# Side-chain replacements in a minibinder against TsaE

The surface covered by this binder combined a hydrophobic patch of leucine, phenylalanine and proline with a border of acidic side chains, spread over helices and loops. It belonged to TsaE, a tRNA threonylcarbamoyladenosine biosynthesis protein from Zoogloea. All complexes described here were modelled, so every contact and binding outcome was a prediction and not a measurement.

Target sequence: MHLLDESATLSIGERLAKALPDRLTIHLIGDLGAGKTTLCRGLLRGLGYLGKVKSPTYTLVEPYKDSRIVVYHFDFYRFTDANEFLEAGLDEYFEGSGIRLVEWPERAQPFLPEADLEIRLQIDSGGGRTLTLLPLSPEGRKCLQNLDSS

Starting binder, 67 residues: HPLSPEEKERIYRAMERFLLEGLKGPSAETSRRFAADFARVRDRELERRLRALFRRYLAAVREQAAQ

Folding the sequences together gives this model.
């Protein structure tokens, strides 16, 4: 789907929040500035979080526990070795309920748990974005069906 | 078909032995080969156990280097 501007990216995030189950892993694919963190901000706002949302590029993970569903926001942009994922104990955040939003997932492979949903943001030449959603599990398919019916 | 409990245990023990042998002379090749074998695993429980195993290995390597 085509997203005209930042507001459109926020709105898709808010719609996605309404479609979430109590457990889901989302991999966010796109270049710097493609809108991955803006999408996360929209999702967190849709779950009732009212604070600032920044990508945790230096801290690797930011937990959000004051929202309707617990969200863990990851950014692996600065990884040089996938072993860092395990050395930091980040695999433990993928146990149990809650939503995992993972920016730069390719830098933690192969140790990163499988996604339920892959979201790709591509910068268009005209300044907008193309968003693609790929369900990778039964939970991802159900989430996408809920999003489409909303 | 899902792996049987016996198959999972055999895979876990084989990969554990590989890492223990690697502690005698730690190298990036040990980590790279483990990662390649791990990438072929298609069982969530075995994956979880192997992540925990490799994390302990990396900690042991780091401790040896600090001596």
């Amino acid at each position: 789907m085509h997203l005209l501007d930042e507001s459109a990216t926020l709105s898709i995030g808010e719609r996605l929040a309404k479609a979430l189950p109590d457990r889901l892993t989302i991999h966010l694919i796109g270049d710097l500035g493609a809108g991955k963190t803006t999408l996360c901000r929209g999702l967190l706002r849709g779950l009732g979080y009212l604070g600032k949302v920044k990508s945790p590029t230096y801290t690797l993970v930011e937990p959000y526990k004051d929202s309707r569903i617990v969200v863990y926001h990851f950014d692996f942009y600065r990884f040089t070795d996938a072993n860092e994922f395990l050395e930091a104990g980040l695999d433990e955040y993928f146990e149990g309920s809650g939503i995992r939003l993972v920016e730069w997932p390719e830098r933690a492979q192969p140790f990163l748990p499988e996604a339920d949903l892959e979201i790709r943001l591509q910068i268009d030449s005209g300044g907008g974005r193309t968003l693609t959603l790929l369900p990778l599990s039964p939970e991802g398919r159900k989430c996408l069906q809920n999003l489409d019916s909303s | 078909h899902p792996l049987s409990p016996e198959e999972k245990e055999r895979i876990y023990r084989a990969m554990e032995r590989f890492l223990l042998e690697g502690l005698k002379g730690p190298s990036a090749e040990t980590s790279r080969r483990f990662a390649a074998d791990f990438a072929r695993v298609r069982d969530r429980e075995l994956e979880r156990r192997l992540r925990a195993l490799f994390r302990r290995y990396l900690a042991a390597v780091r401790e040896q280097a600090a001596q």

On the binder's second helix, Phe34, Ala35, Phe38 and Ala39 covered the target's Pro110 and Phe111. Its third helix presented Glu47, Arg48, Arg51, Phe54, Arg55, Leu58 and Arg62 to the hydrophobic patch and its border. Each new design was made from the best so far, the incumbent, and compared with it.

## Arg51 to Leu

Replacing the binder's Arg51 with leucine made predicted affinity far lower. The arginine had rested against the target's Leu86, Asp91 and Pro113 and hydrogen-bonded to the backbone of Phe111. The variant could not be placed reliably on the target, perhaps because a leucine side chain is shorter and cannot donate that bond.

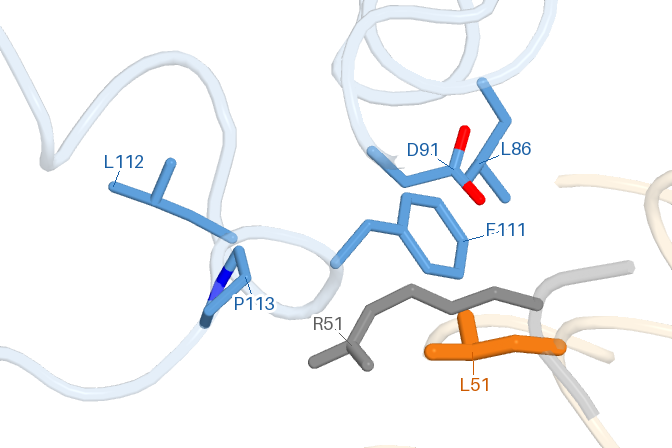
Arg51 to Leu beside target Leu86, Asp91, Phe111 and Pro113, with the old side chain gray, the new one orange and target residues blue. Throughout, dashed lines are the polar contacts of just the one model drawn; the description keeps to bonds found in a majority of the models.

## Arg10 to Glu

With glutamate in place of Arg10 on the binder's first helix, predicted affinity was lower. Neither residue made a lasting contact with the target, so the contacts did not explain the loss.

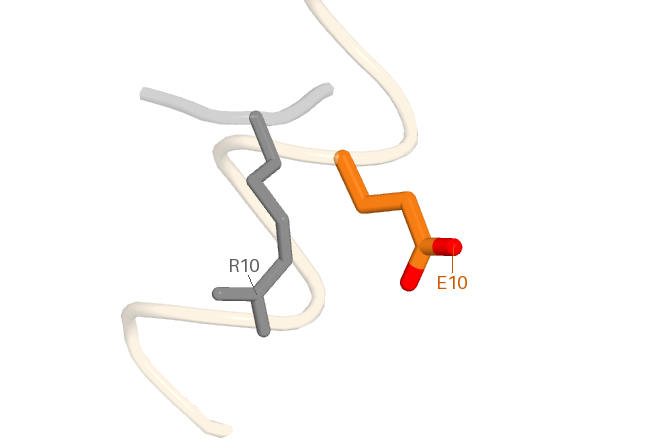
Arg10 to Glu, with no target residue near enough to draw.

## Arg51 to Trp

Tryptophan at binder position 51 gave far lower predicted affinity. No dependable binding arrangement emerged, and the rigid ring may have fitted poorly where arginine had reached the backbone of target Phe111. The leucine and tryptophan results together suggested that hydrophobic bulk could not substitute for arginine's flexible stem and charged tip.

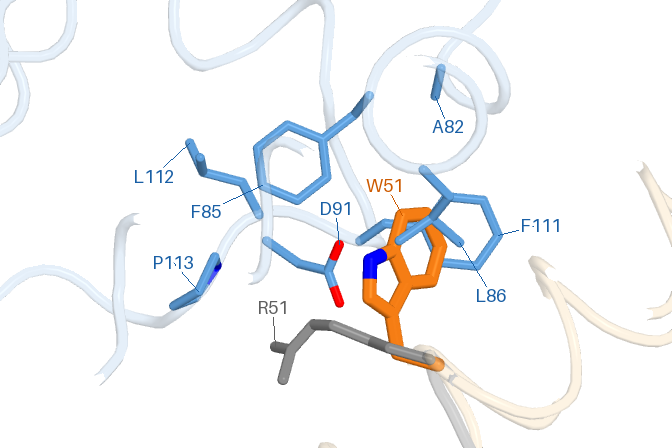
Arg51 to Trp, laid onto the earlier design's pose, among target Leu86, Asp91, Phe111 and Pro113.

## Ala35 to Leu and Phe54 to Asp

This design changed the binder's Ala35 to leucine and Phe54 to aspartate, and its predicted affinity was much lower. Ala35 had touched target Pro110 and Phe111, while Phe54 had met Asn83, Leu86 and Phe111. The new complex was uncertain. Crowding by leucine or the cost of burying aspartate's charge could each have been responsible.

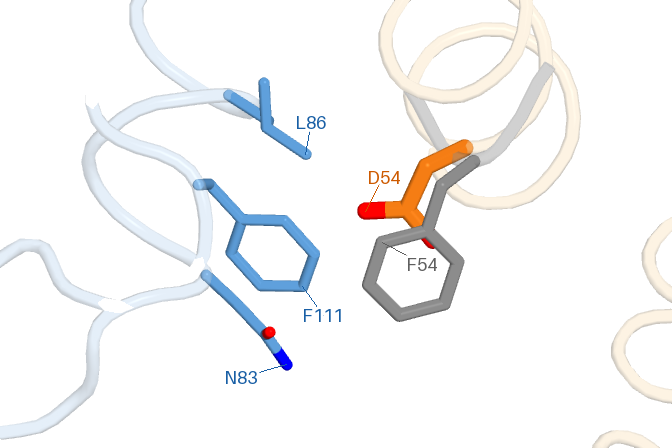
Phe54 to Asp, superimposed on the earlier pose, with target Asn83, Leu86 and Phe111.

## Leu58 to Ser and Arg62 to Glu

When the binder's Leu58 became serine and Arg62 became glutamate, predicted affinity fell sharply. Leu58 had lain against target Asn83 and Glu87, and Arg62 had formed a salt bridge with that same glutamate. The variant had no trustworthy placement. Lost packing and repulsion between carboxylates were both plausible causes, which this pair could not separate.

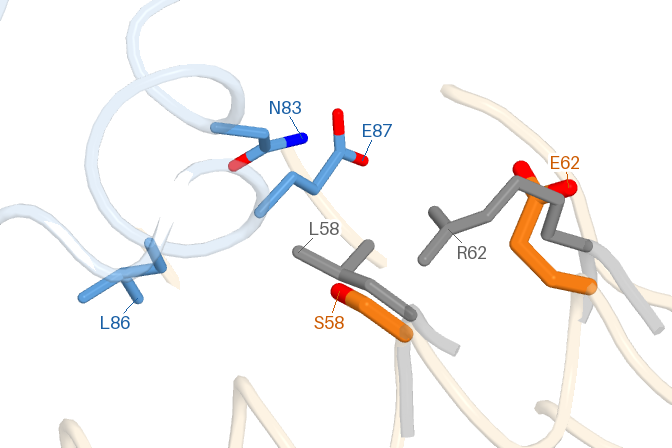
Leu58 to Ser and Arg62 to Glu near target Asn83, Leu86 and Glu87.

## Phe38 to Glu and Arg55 to Met

Glutamate for the binder's Phe38, together with methionine for Arg55, left predicted affinity far lower. Phe38 had covered target Pro110 and Phe111, and Arg55 had touched Leu86 while pairing with Asp91 and Glu92. The binding geometry became unclear. One replacement brought charge to a nonpolar contact and the other removed charge beside acids, so either may have done the damage.

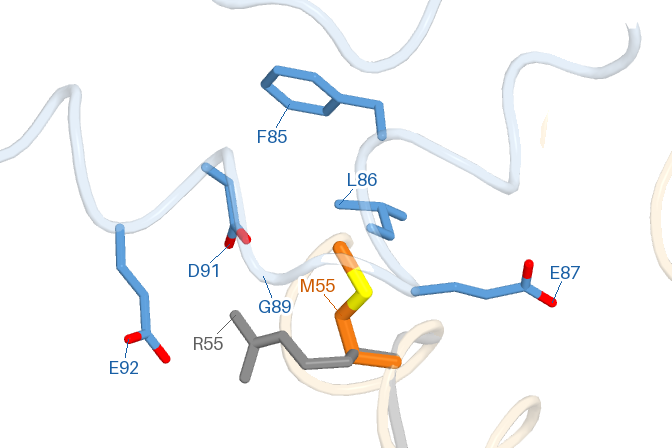
Arg55 to Met, overlaid on the earlier pose, with target Leu86, Asp91 and Glu92.

## Leu20 to Glu

Changing Leu20 to glutamate on the binder's first helix gave higher predicted affinity, and this design displaced the starting sequence as incumbent. Neither side chain steadily touched the target, and elsewhere the binder's Arg55 lost its contact with target Leu86. These contacts did not account for the gain.

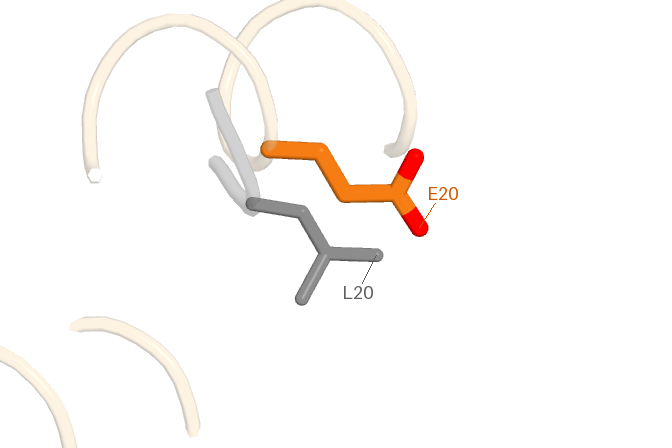
Leu20 to Glu, with no target residue within drawing range.

## Ala39 to Val

Valine in place of the binder's Ala39 resulted in much lower predicted affinity. The alanine had sat against target Pro110, whereas the variant found no convincing position. Valine branches close to the backbone and favors helices less than alanine does, so it may have crowded the proline or disturbed the second helix.

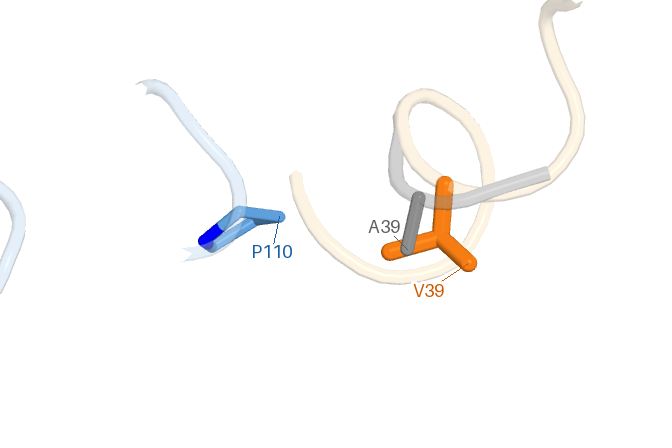
Ala39 to Val next to target Pro110.

## Phe54 to Met

The binder's Phe54 was replaced with methionine, and predicted affinity was higher. Met54 joined Glu20 in the incumbent. It kept the contacts with target Leu86 and Phe111 but no longer touched Asn83. The binder's Arg55 also picked up a salt bridge with target Glu92, a pairing seen in the starting design. Being flexible and nonpolar, methionine may have fitted the patch more comfortably than the ring.

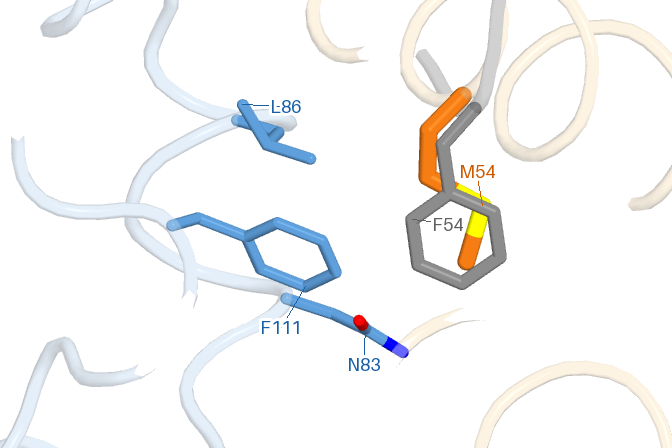
Phe54 to Met with target Asn83, Leu86 and Phe111.

## Arg48 to Glu and Arg55 to Tyr

A design carrying glutamate for binder Arg48 and tyrosine for Arg55 had far lower predicted affinity. Arg48 had only grazed target Glu95, while Arg55 had contacted Leu86 and formed salt bridges with Asp91 and Glu92. No reliable complex was obtained. Losing positive charge along the acidic border probably hurt, although neither replacement was tested alone.

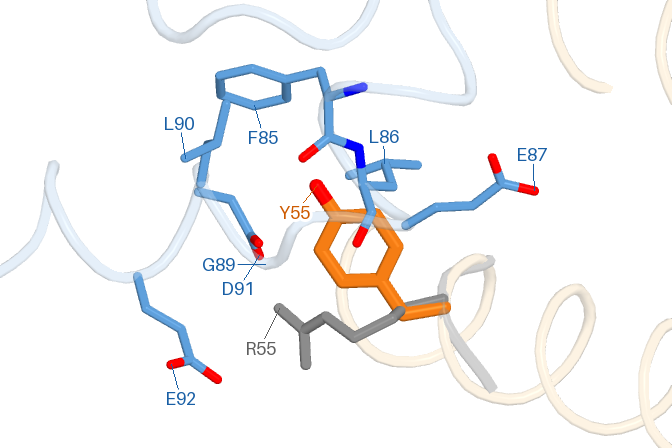
Arg55 to Tyr, laid onto the earlier pose, near target Leu86, Asp91 and Glu92.

## Lys24 to Arg

Exchanging the binder's Lys24 for arginine left predicted affinity about the same, and the incumbent stayed. This first-helix replacement preserved the charge, and neither residue consistently reached the target.

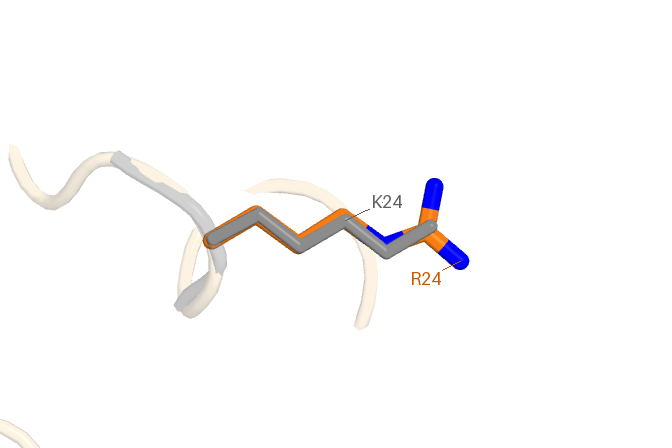
Lys24 to Arg, with no target residue close enough to show.

## Asp37 to Glu

With the binder's Asp37 lengthened to glutamate, predicted affinity was essentially unchanged, and the replacement was not kept. Although position 37 lay among interface residues on the second helix, neither acid held a contact with the target.

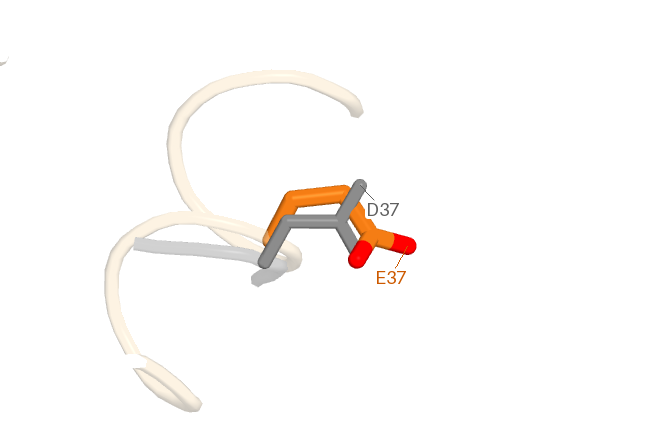
Asp37 to Glu, too far from the target for any of its residues to be drawn.

## Glu47 to Arg

Replacing the binder's Glu47 with arginine made little difference to predicted affinity. The glutamate had sat near the like charge of target Glu114. Arginine lay against that residue, formed a salt bridge with it and hydrogen-bonded to the backbone of target Pro110. The binder's Arg44 and Arg51 also gained contacts with Glu114. The cost of stripping water from these charged groups may have offset the new interactions, and the incumbent stood.

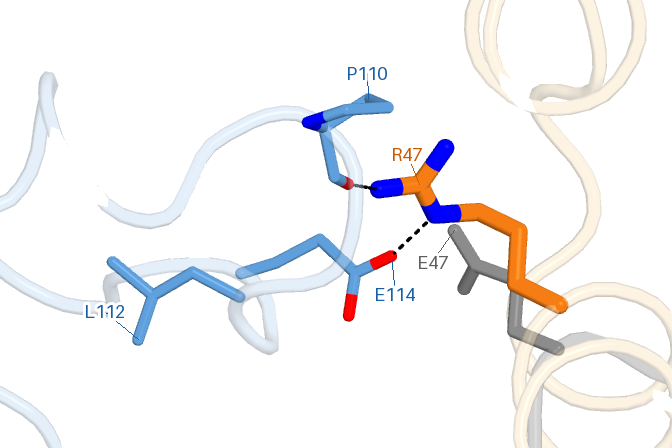
Glu47 to Arg with target Pro110, Leu112 and Glu114.

## Glu47 to Arg and Arg48 to Thr

Combining Glu47 to Arg with Arg48 to Thr in the binder also gave similar predicted affinity, and neither was carried forward. Arg47 again engaged target Pro110 and Glu114, and binder Arg51 again paired with Glu114. Threonine lost Arg48's marginal contact with target Glu95, which appeared dispensable in this setting.

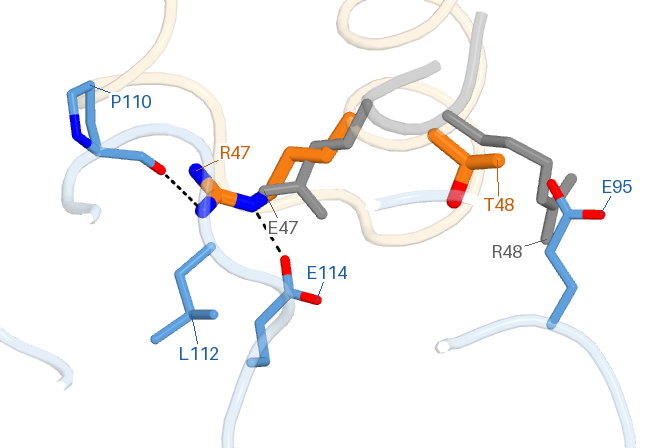
Glu47 to Arg and Arg48 to Thr beside target Glu95, Pro110 and Glu114.

## His1 to Arg and Arg55 to Lys

After the binder's His1 became arginine and Arg55 became lysine, predicted affinity was higher, and both replacements entered the incumbent. Position 1, in the terminal loop, had no persistent target contact before or after. Lys55 preserved the contact with target Leu86 and the salt bridges with Asp91 and Glu92, and added packing against Asp91. Its smaller charged tip may have fitted better, but this design alone could not assign the credit.

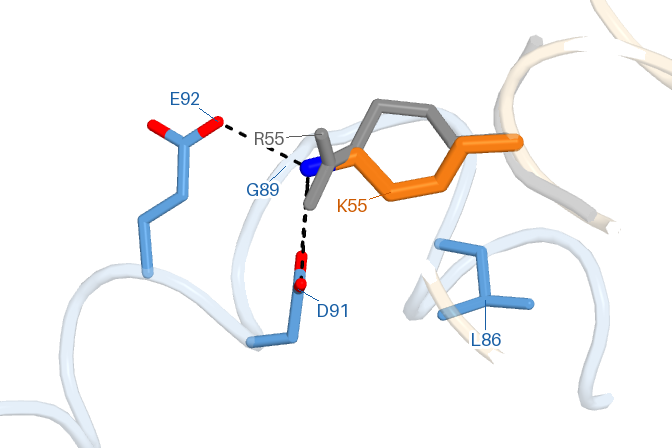
Arg55 to Lys among target Leu86, Gly89, Asp91 and Glu92.

## Lys24 to Arg and Lys55 to Arg

Arginines in place of the binder's Lys24 and Lys55 lowered predicted affinity. Position 24 still had no steady partner. Arg55 retained contact with target Leu86 and the salt bridge with Asp91, but lost the packing against Asp91 and the bridge to Glu92. Because Lys24 to Arg had been neutral earlier, the result pointed to a preference for lysine at position 55.

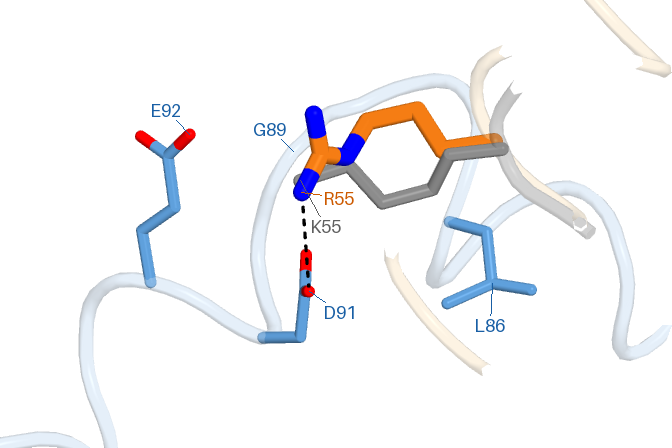
Lys55 to Arg among target Leu86, Gly89, Asp91 and Glu92.

## Glu47 to Thr and Ala52 to Ser

Threonine for the binder's Glu47 and serine for Ala52 left predicted affinity roughly level with the incumbent's. Neither new residue kept in touch with the target, nor had Ala52. The like-charge pairing with target Glu114 disappeared, but so did a salt bridge between binder Arg48 and target Glu95, and these effects may have cancelled.

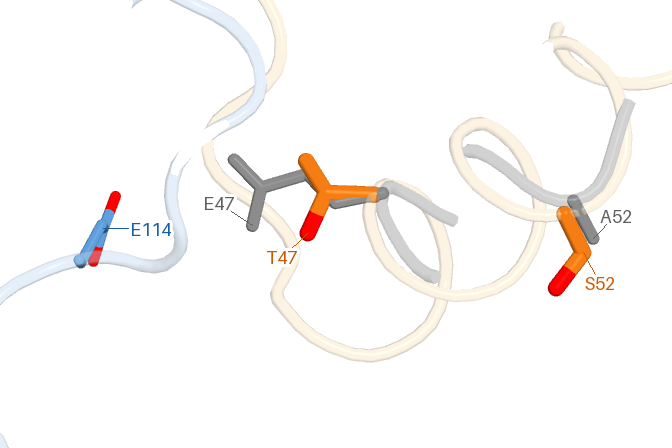
Glu47 to Thr and Ala52 to Ser with target Glu114.

## The final design and what the predictions favored

The best design overall carried His1 to Arg, Leu20 to Glu, Phe54 to Met and Arg55 to Lys. Its predicted affinity was far higher than that of the starting binder, and its interface was modelled with confidence.

Final sequence: RPLSPEEKERIYRAMERFLEEGLKGPSAETSRRFAADFARVRDRELERRLRALMKRYLAAVREQAAQ

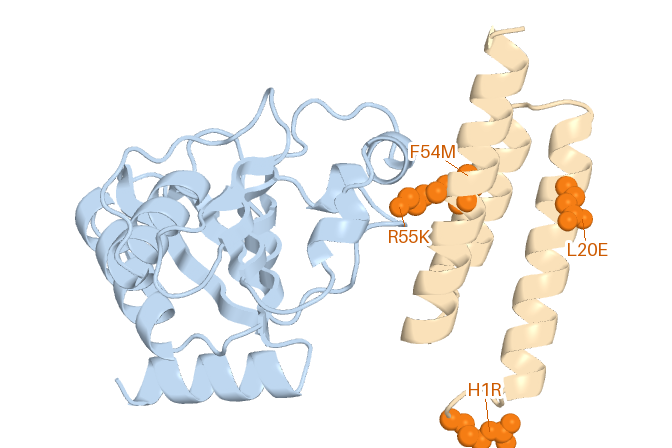
The whole final complex, with the target pale blue, the binder pale orange and side chains that differ from the start shown as orange spheres.

The predictions favored a closely fitted nonpolar center. The binder's aromatic Phe34 and Phe38 and small Ala35 and Ala39 covered target Pro110 and Phe111, while its flexible Met54 and aliphatic Leu58 met target Leu86. Single replacements supported alanine at 39 and methionine at 54. Evidence for the others came from paired changes or, for Phe34, contacts alone.

Around that center, the models favored positive binder side chains: Arg51 reaching the backbone of target Phe111, Lys55 pairing with Asp91 and Glu92, and Arg62 pairing with Glu87. Binder positions 47 and 48 were more tolerant, and extra salt bridges to target Glu114 brought no clear gain. Away from the interface, binder Glu20 was preferred to leucine and Arg10 to glutamate, for reasons the contacts did not reveal.

The changes to avoid, by these predictions, were hydrophobic substitutes for binder Arg51, added bulk against target Pro110 and, on the evidence of paired replacements, acids in the nonpolar center or loss of positive charge at binder positions 55 and 62.